The starting design was an antibody Fv set against baculoviral IAP repeat containing 5 (survivin), with its third heavy-chain hypervariable loop, CDR-H3, lying along a strand of the target.

Target sequence: MEALLKELLSMYNYESRLRTFTNWPFVKNCKCTPENMAKAGFIHCRSANEPDVAKCFFCLIELEGWEPNDDPREEHAKRCSCGFLSLTKRFDDLTMEEYYMLEMMRLRIFLVSVK

Starting design: VH: EVQLVESGGGLVQPGGSLRLSCAASGFTTSPGSMNWVRQAPGKGLEWVGEISYKDGKVTTHYAESVKGRFTISRDDSKNSLYLQMNSLKTEDTAVYYCARAHRITFSGLGPVGDFSPWGQGTTVTVSS VL: DIVMTQTPLSLSVTPGQPASISCKSSQSLLYAQGINVLNWVLQKPGQSPQRLIYEASNRASGVPDRFSGSGSGTDFTLKISRVEAEDVGVYYCMQGFPPYTFGQGTKLEIK

Backbone model:
């Protein structure tokens, strides 16, 4: 329980999301770089036969079949009203009240998913 | 850049067999979920089948018109997709395209999607 | 299988004029989060099909903004605000719930 909650909270950190991208197929001459994927809230769900599955840590949408010119933020925003993408300031600049409001939204998603 | 190149098309008699190949480039590993789509002369597009993944396991699905006669397989070491076509009929005459799947999945629902990119196509003619 | 019906099947347009293509599905194409899984594919003369519009209204990379898609549920429309010579080809709608199905196609020509 404690370890699961700690991992969920850590994915608000850009560097933590970026580190999930191992052997990601798109690194040059593309918009969907690991850096841009992580900025858009994605983590890499790599498996041997699914090299480009990415999932948003907050809203849990999964996307695959990425193309070089796909902009991760745009592709994410077109498909859901993600609370993470709705932030108007950097995560580090959130007040404690703003942070708790985001975590309440995320917990609702988590509680629905765990059922 | 992801590129798909089909090959193996040709002339075959009804009841014959043919194996099509689709080579994928632009990936350091597997190209993911792939599809075959065909187009009979002067006709529209018809989906043939899909090789995809669920929980890391390979799955295949086929259109009813080809089920039991066609088999999709892949060789990830060569980034290649294959369509084995058996018991061919004249109505299987078409240009065959391979296409990469773009898919969306929401938790608790099956995946949905479309295709991009598409290969150049290879022509299969089934004629007596 | 979901049946996709396109109208018209052929369209002849003077350059610079608008064009509109309708696509109707036998079942709702609504998925989740308001997403309609209706796609448009363009096949130019002598070429492979190419992605044009995905999820009813999103233009694929490199597609000019004179192309727009709209609609929901079972009724969808592709519009070209000002047809150009390079827009000649066959337009297919495609529903994205496996098993995938296509409309019959609409051939766009310049007159």
């Amino acid at each position: 329980m404690e370890a699961l909650l700690k991992e969920l909270l850590s994915m608000y950190n850009y560097e933590s999301r970026l580190r999930t991208f191992t052997n990601w197929p798109f690194v040059k001459n593309c918009k969907c770089t690991p850096e841009n994927m992580a900025k858009a809230g994605f983590i890499h769900c790599r498996s041997a036969n699914e090299p480009d599955v990415a999932k948003c840590f907050f809203c849990l949408i999964e996307l695959e079949g990425w193309e070089p010119n796909d902009d991760p933020r745009e592709e994410h925003a077109k498909r859901c009203s993600c609370g993470f993408l709705s932030l108007t300031k950097r995560f580090d600049d959130l007040t404690m009240e703003e942070y708790y409001m985001l975590e309440m939204m995320r917990l609702r998603i988590f509680l629905v998913s765990v059922k | 850049e992801v590129q798909l190149v089909e090959s193996g098309g040709g002339l075959v008699q009804p009841g014959g067999s043919l194996r099509l190949s689709c080579a994928a480039s632009g990936f350091t590993t597997s190209p993911g979920s792939m599809n075959w789509v065909r187009q009979a002369p002067g006709k529209g597009l018809e989906w043939v089948g899909e090789i995809s993944y669920k929980d890391g396991k390979v799955t295949t699905h086929y259109a009813e018109s080809v089920k039991g006669r066609f088999t999709i397989s892949r060789d990830d070491s060569k980034n290649s997709l294959y369509l084995q076509m058996n018991s061919l009929k004249t109505e299987d005459t078409a240009v065959y395209y391979c296409a990469r799947a773009h898919r969306i999945t929401f938790s608790g629902l099956g995946p949905v999607g479309d295709f991009s990119p598409w290969g150049q196509g290879t022509t299969v003619t089934v004629s007596s | 299988d979901i049946v996709m019906t396109q109208t018209p099947l052929s369209l002849s347009v003077t350059p610079g004029q608008p064009a509109s293509i309708s696509c109707k599905s036998s079942q709702s194409l609504l998925y989740a989060q308001g997403i309609n899984v209706l796609n448009w594919v363009l096949q130019k003369p002598g070429q492979s099909p190419q992605r044009l519009i995905y999820e009813a209204s999103n233009r694929a990379s490199g597609v000019p903004d004179r192309f727009s898609g709209s609609g929901s549920g079972t009724d969808f429309t592709l519009k070209i605000s000002r047809v150009e010579a390079e827009d000649v080809g066959v337009y297919y709608c495609m529903q994205g719930f496996p098993p995938y199905t296509f409309g019959q196609g609409t051939k766009l020509e310049i007159k």

All structures and binding changes were computed rather than measured, with each outcome reflecting how a structure prediction model rated the mutant's interface. Antibody residues are marked HC (heavy chain) or LC (light chain), unmarked residues belong to the target, and numbering is sequential along each chain.

HC Arg103 and HC Thr105 paired backbone to backbone with Glu64 and Glu62, while HC Ile104 and HC Phe106 covered the strand's hydrophobic patch at Ile61 and Leu63. Salt bridges joined HC Arg100 to Asp52 and HC Arg103 to Glu64. CDR-H1 and CDR-H2 met the loop around Asn49, and the light chain faced the helix bearing Lys78 and Arg79.

LC I35D gave a far poorer predicted binder than the starting design. The CDR-L1 isoleucine had rested against Arg79, and with aspartate the antibody could not be placed reliably. Although a carboxylate can pair with arginine, nonpolar contact seemed to matter more here.

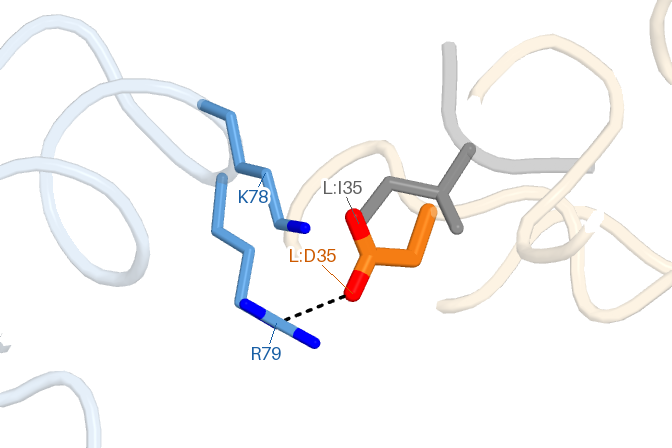
LC I35D is shown beside target Lys78 and Arg79, with the old side chain gray, the new one orange and target residues blue. Dashes in these pictures mark polar contacts in a single prediction; the text follows the consensus of the predictions, so the two can differ.

HC H102P left predicted binding about the same. The CDR-H3 histidine's hydrogen bond to the Gly65 backbone gave way to proline packing against that residue, and HC Thr28 reached Pro25. The hydrogen bond appeared replaceable, but the substitution was not kept.

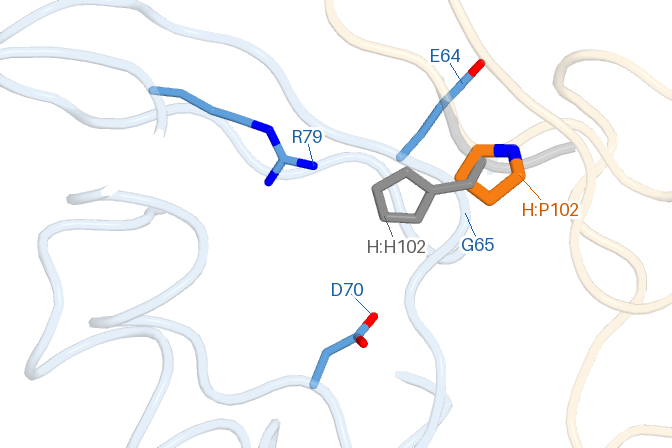
HC H102P is shown with target Glu64, Gly65, Asp70 and Arg79.

HC S30V was also neutral in the prediction. Serine in CDR-H1 had contacted Asn49, whereas valine only grazed Pro51. A new salt bridge from HC Arg100 to Glu67 may have offset this, and the starting design remained the incumbent.

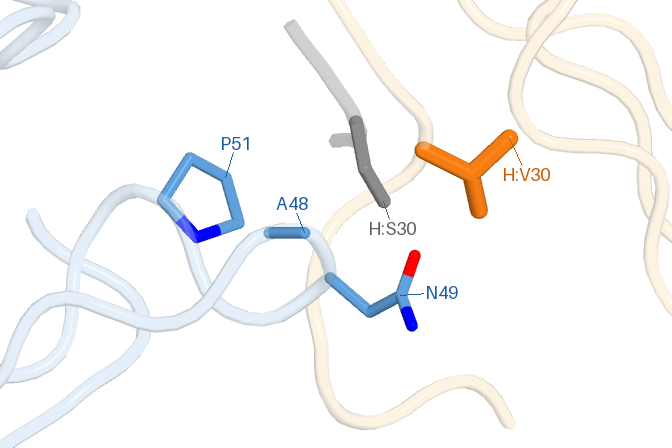
HC S30V is shown near target Ala48, Asn49 and Pro51.

HC F27I + HC H102D + HC F106E + LC S61Y caused a large predicted loss. The replaced phenylalanines had covered Pro25, Phe26, Pro51 and Ile61, while the histidine and serine had hydrogen-bonded to Gly65 and Asn69, respectively. No dependable pose emerged. Putting glutamate against hydrophobic Ile61 was a plausible cause, though inseparable from the other substitutions.

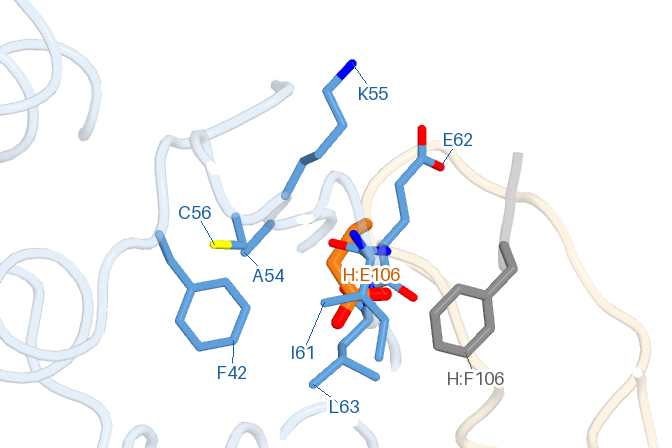
HC F106E is overlaid on the earlier design's pose, near target Ile61, Glu62 and Leu63.

HC S107P produced a better predicted binder and became the incumbent. Serine at this CDR-H3 position had made no consistent contact, but proline lay against Leu60 and Ser113, and neighboring HC Phe106 gained contact with Arg79. The added packing, perhaps helped by a stiffer loop, apparently outweighed losses elsewhere, including the contact between HC Ile104 and Ile61.

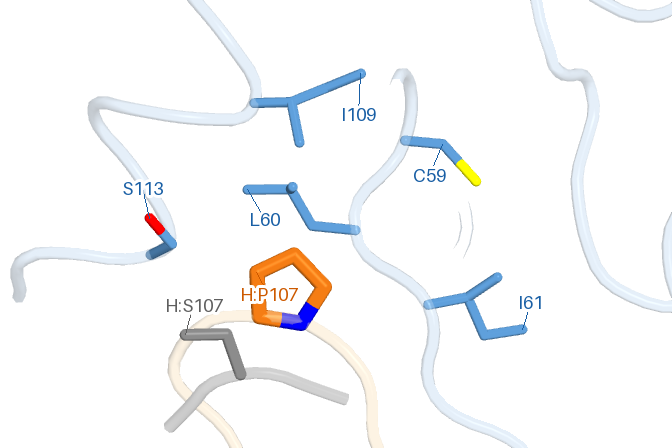
HC S107P is shown with target Leu60, Ile61, Ile109 and Ser113.

With HC R100E + HC R103Y, predicted binding fell far below the incumbent's. These CDR-H3 arginines had formed salt bridges with Asp52 and Glu64, and the mutant's position on the target was uncertain. Removing both positive charges and adding a negative one probably suited this acidic surface badly.

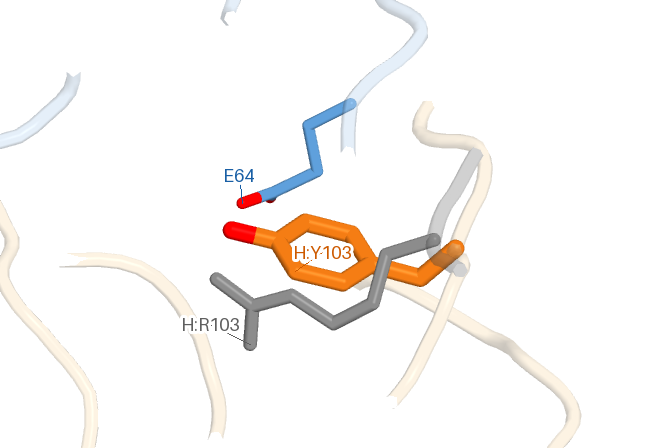
HC R103Y is overlaid on the earlier design's pose, beside target Glu64.

HC Y53R + HC P107S was a far poorer predicted binder, with no reliable pose. It removed both the proline's packing and the CDR-H2 tyrosine that had lain against Asn49 and Glu50. Because the starting design had docked with HC Ser107, suspicion fell on the arginine, despite its apparent charge match to Glu50.

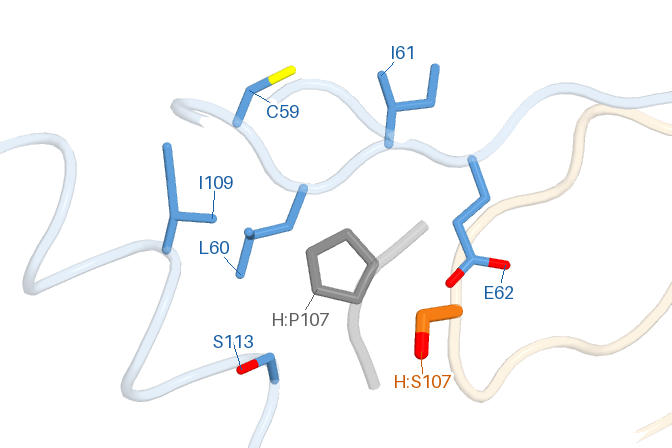
HC P107S is overlaid on the earlier design's pose, near target Leu60, Ile109 and Ser113.

HC D55Y + LC Q33A + LC I35V + LC Y54W led to a large predicted loss. In CDR-H2, the backbone of HC Tyr55 hydrogen-bonded to Glu50, and the smaller CDR-L1 residues still touched Cys80 and Arg79. In the framework, however, LC Trp54 traded tyrosine's hydrogen bond to Lys78 for contact with Arg79, which HC Phe106 no longer reached. This rearrangement along the helix may have been costly, but no single substitution could be blamed.

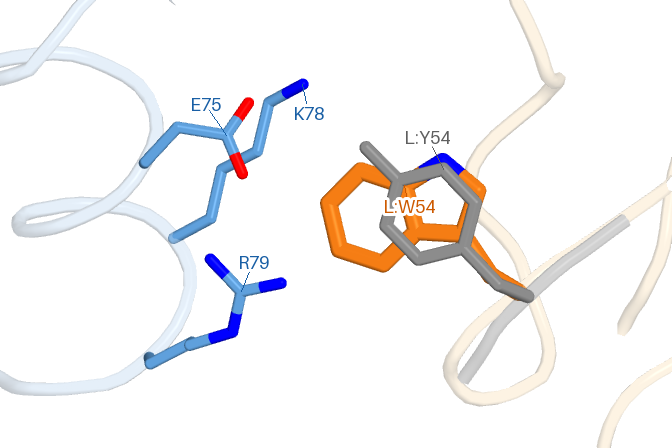
LC Y54W is shown with target Glu75, Lys78 and Arg79.

HC G56H + LC Q33F made a poorer predicted binder. The CDR-H2 histidine stayed at the fringe, near Ser47. LC Phe33 reached Ile109 and Val112 in place of glutamine's contact with Cys80, while HC Phe106 lost Arg79 and HC Pro107 lost Ser113. New packing here and elsewhere seemingly failed to compensate.

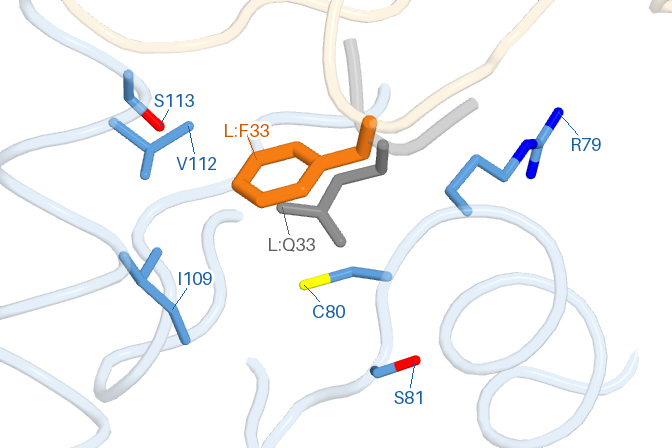
LC Q33F is shown with target Cys80, Ile109, Val112 and Ser113.

For HC R100Y + HC R103E + HC F106Y + LC I35T, the predicted loss was large, and the complex could not be modelled with confidence. The arginines serving Asp52 and Glu64 were gone, and hydroxyl groups entered positions that had packed against Ile61, Arg79 and Cys80. Repulsion between HC Glu103 and Glu64 was one likely contributor.

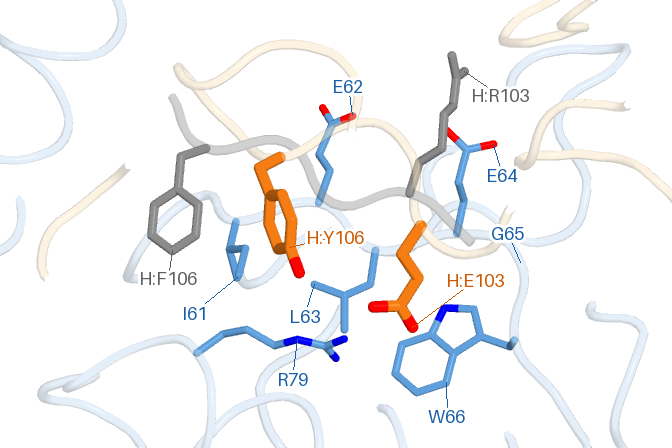
HC F106Y + HC R103E is overlaid on the earlier design's pose, near target Ile61, Glu62, Glu64 and Arg79.

HC A101S + HC H102K + HC I104V + HC P107V yielded a predicted gain, and all four CDR-H3 substitutions were carried forward. HC Lys102 kept histidine's hydrogen bond to the Gly65 backbone and formed salt bridges with Glu67 and Asp70. HC Val104 retained Leu63 and exchanged Arg79 for Ile61, HC Val107 retained Leu60 and exchanged Ser113 for Phe110, and HC Ser101 made only glancing contact. A full positive charge beside the acidic loop was an attractive explanation, although the lysine was not tested alone.

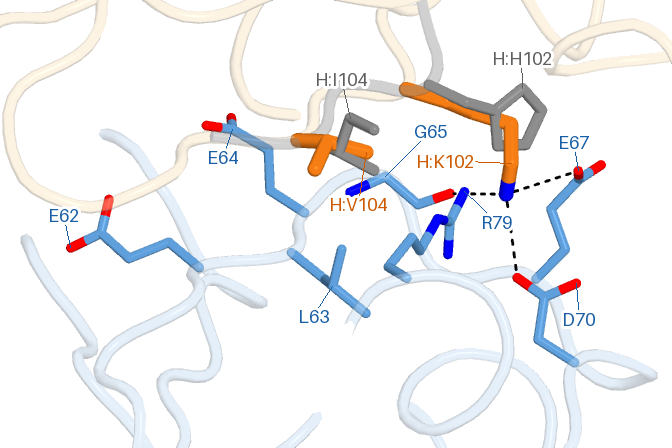
HC H102K + HC I104V is shown with target Leu63, Gly65, Glu67, Asp70 and Arg79.

HC S101R + HC V107P was a better predicted binder still and took over as the incumbent. Arginine formed a salt bridge with Glu64, which serine had merely brushed. The restored proline packed against Leu60, Ile109 and Ser113, giving up valine's contact with Phe110. HC Arg103 also gained a salt bridge to Glu62, and HC Phe106 regained Arg79. Either substitution, or both, could have supplied the gain.

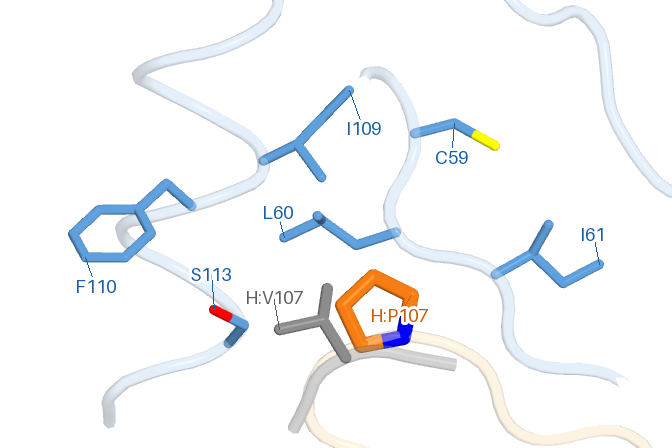
HC V107P is shown with target Leu60, Ile109, Phe110 and Ser113.

HC G32R + HC R101K + HC R103K + LC I35V resulted in a predicted loss. HC Lys101 made no stable contact, and HC Lys103 held Glu64 but lacked arginine's salt bridges to Glu50 and Glu62. LC Val35 scarcely reached Arg79, while HC Arg32 in CDR-H1 took over the Asn49 contacts of HC Ser30. The pattern suggested that charge alone was insufficient, since arginine's broad guanidinium group can engage carboxylates that lysine misses.

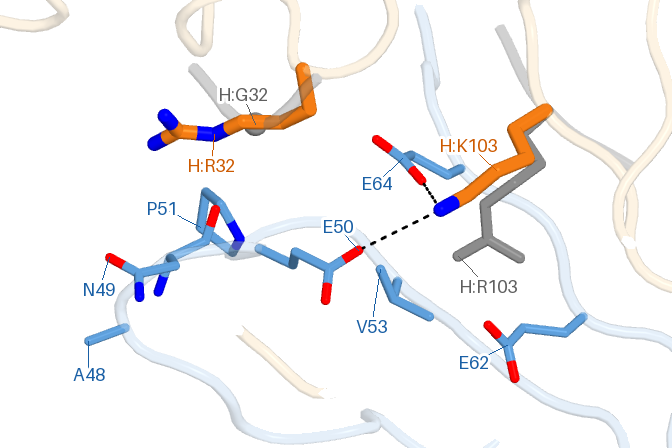
HC R103K + HC G32R is shown with target Asn49, Glu50, Glu62 and Glu64.

LC S61Q made no appreciable difference to predicted binding and was not retained. The CDR-L2 serine had hydrogen-bonded to Asn69, and glutamine bonded to that residue's backbone and lay against it. Either polar side chain seemed adequate.

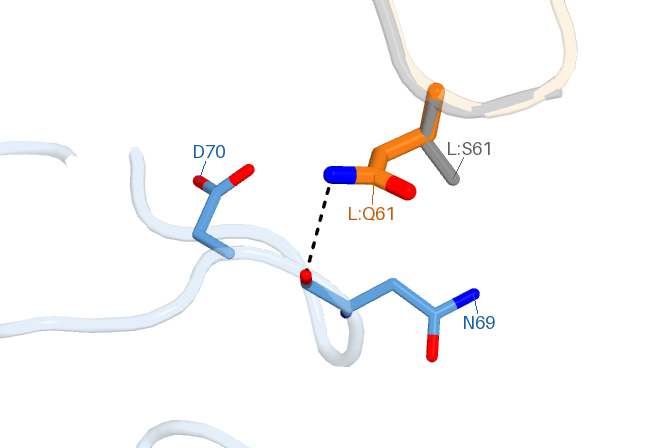
LC S61Q is shown beside target Asn69 and Asp70.

HC Y53L + HC K102Y gave a far poorer predicted binder. Leucine preserved the contacts with Asn49 and Glu50. HC Tyr102 packed against Glu64, Gly65 and Arg79 and hydrogen-bonded to the last, but the salt bridges to Glu67 and Asp70 disappeared, as did that between HC Arg101 and Glu64. Lost charge pairing was the more visible explanation, though a cost from leucine could not be excluded.

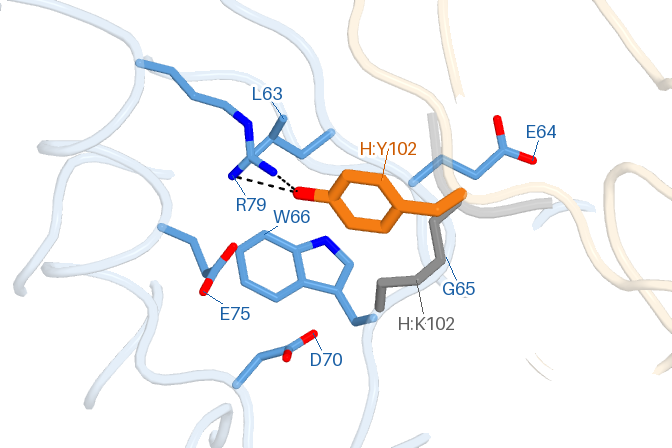
HC K102Y is shown with target Glu64, Gly65, Asp70 and Arg79.

HC Y53G + HC R103F + HC P111L + LC I35F brought a large predicted loss. HC Phe103 kept the backbone pairing with Glu64 and packed along the strand, but could not reproduce arginine's salt bridges. HC Gly53 replaced tyrosine's packing with a backbone hydrogen bond to Glu50. LC Phe35 still met Arg79, and HC Leu111, like the proline before it, had no lasting contact. A new salt bridge from HC Lys54 to Glu62 apparently did not make up for these changes or for reduced packing by HC Val104 and HC Phe106.

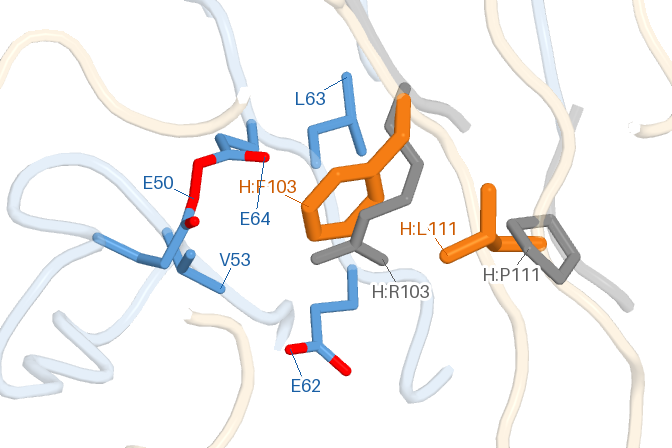
HC R103F + HC P111L is shown with target Glu50, Val53, Glu62 and Glu64.

HC R101S + HC G108K + HC S116E + HC P117I was a far poorer predicted binder and had no trustworthy pose. Among these CDR-H3 positions, HC Arg101 had paired with Glu64 and HC Ser116 had hydrogen-bonded to Glu67, while the glycine and proline had only skimmed the target. An earlier incumbent had docked with HC Ser101, so the other substitutions probably contributed, perhaps through repulsion at Glu67 or an altered loop shape.

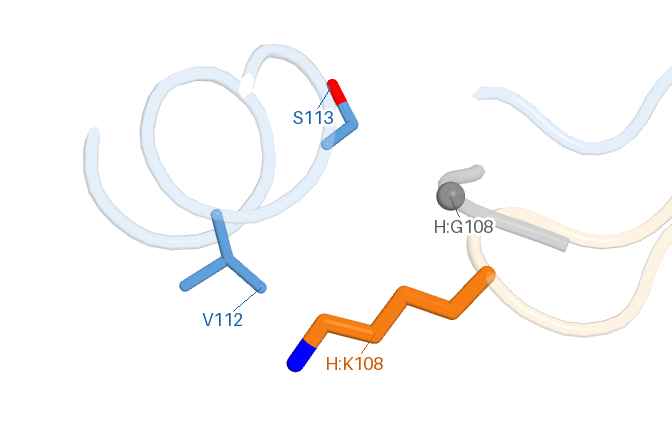
HC G108K is shown near target Val112 and Ser113.

The best design overall was the incumbent established by HC S101R + HC V107P. It differed from the starting design by HC A101R + HC H102K + HC I104V + HC S107P and was a far better predicted binder, with a confidently modelled interface.

Final design: VH: EVQLVESGGGLVQPGGSLRLSCAASGFTTSPGSMNWVRQAPGKGLEWVGEISYKDGKVTTHYAESVKGRFTISRDDSKNSLYLQMNSLKTEDTAVYYCARRKRVTFPGLGPVGDFSPWGQGTTVTVSS VL: DIVMTQTPLSLSVTPGQPASISCKSSQSLLYAQGINVLNWVLQKPGQSPQRLIYEASNRASGVPDRFSGSGSGTDFTLKISRVEAEDVGVYYCMQGFPPYTFGQGTKLEIK

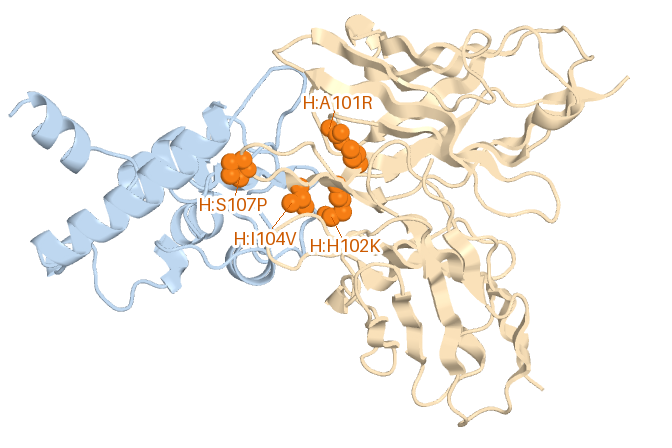
The final complex is shown with the target pale blue, the binder pale orange and side chains that differ from the start as orange spheres.

The predictions favored a CDR-H3 that paired its backbone with Glu62 and Glu64 and presented positive side chains to the surrounding acids: HC Arg100 to Asp52, HC Arg101 to Glu64, HC Lys102 to Glu67 and Asp70, and HC Arg103 to Glu50, Glu62 and Glu64. Further along the loop they favored nonpolar residues, with HC Val104 and HC Phe106 over Ile61 and its neighbors, and HC Pro107 between Leu60 and the helix bearing Ile109 and Ser113. Only the proline's benefit was isolated by a single substitution.

Around this core, the preferred designs kept HC Tyr53 against Asn49 and Glu50, LC Ile35 against Arg79, and LC Tyr54 hydrogen-bonded to Lys78, while HC position 30 and LC position 61 each tolerated a change. The predictions argued against aspartate at LC position 35 and, with the caution due to combined mutants, against arginine at HC position 53, acidic residues in CDR-H3, and aromatic or lysine replacements for that loop's arginines.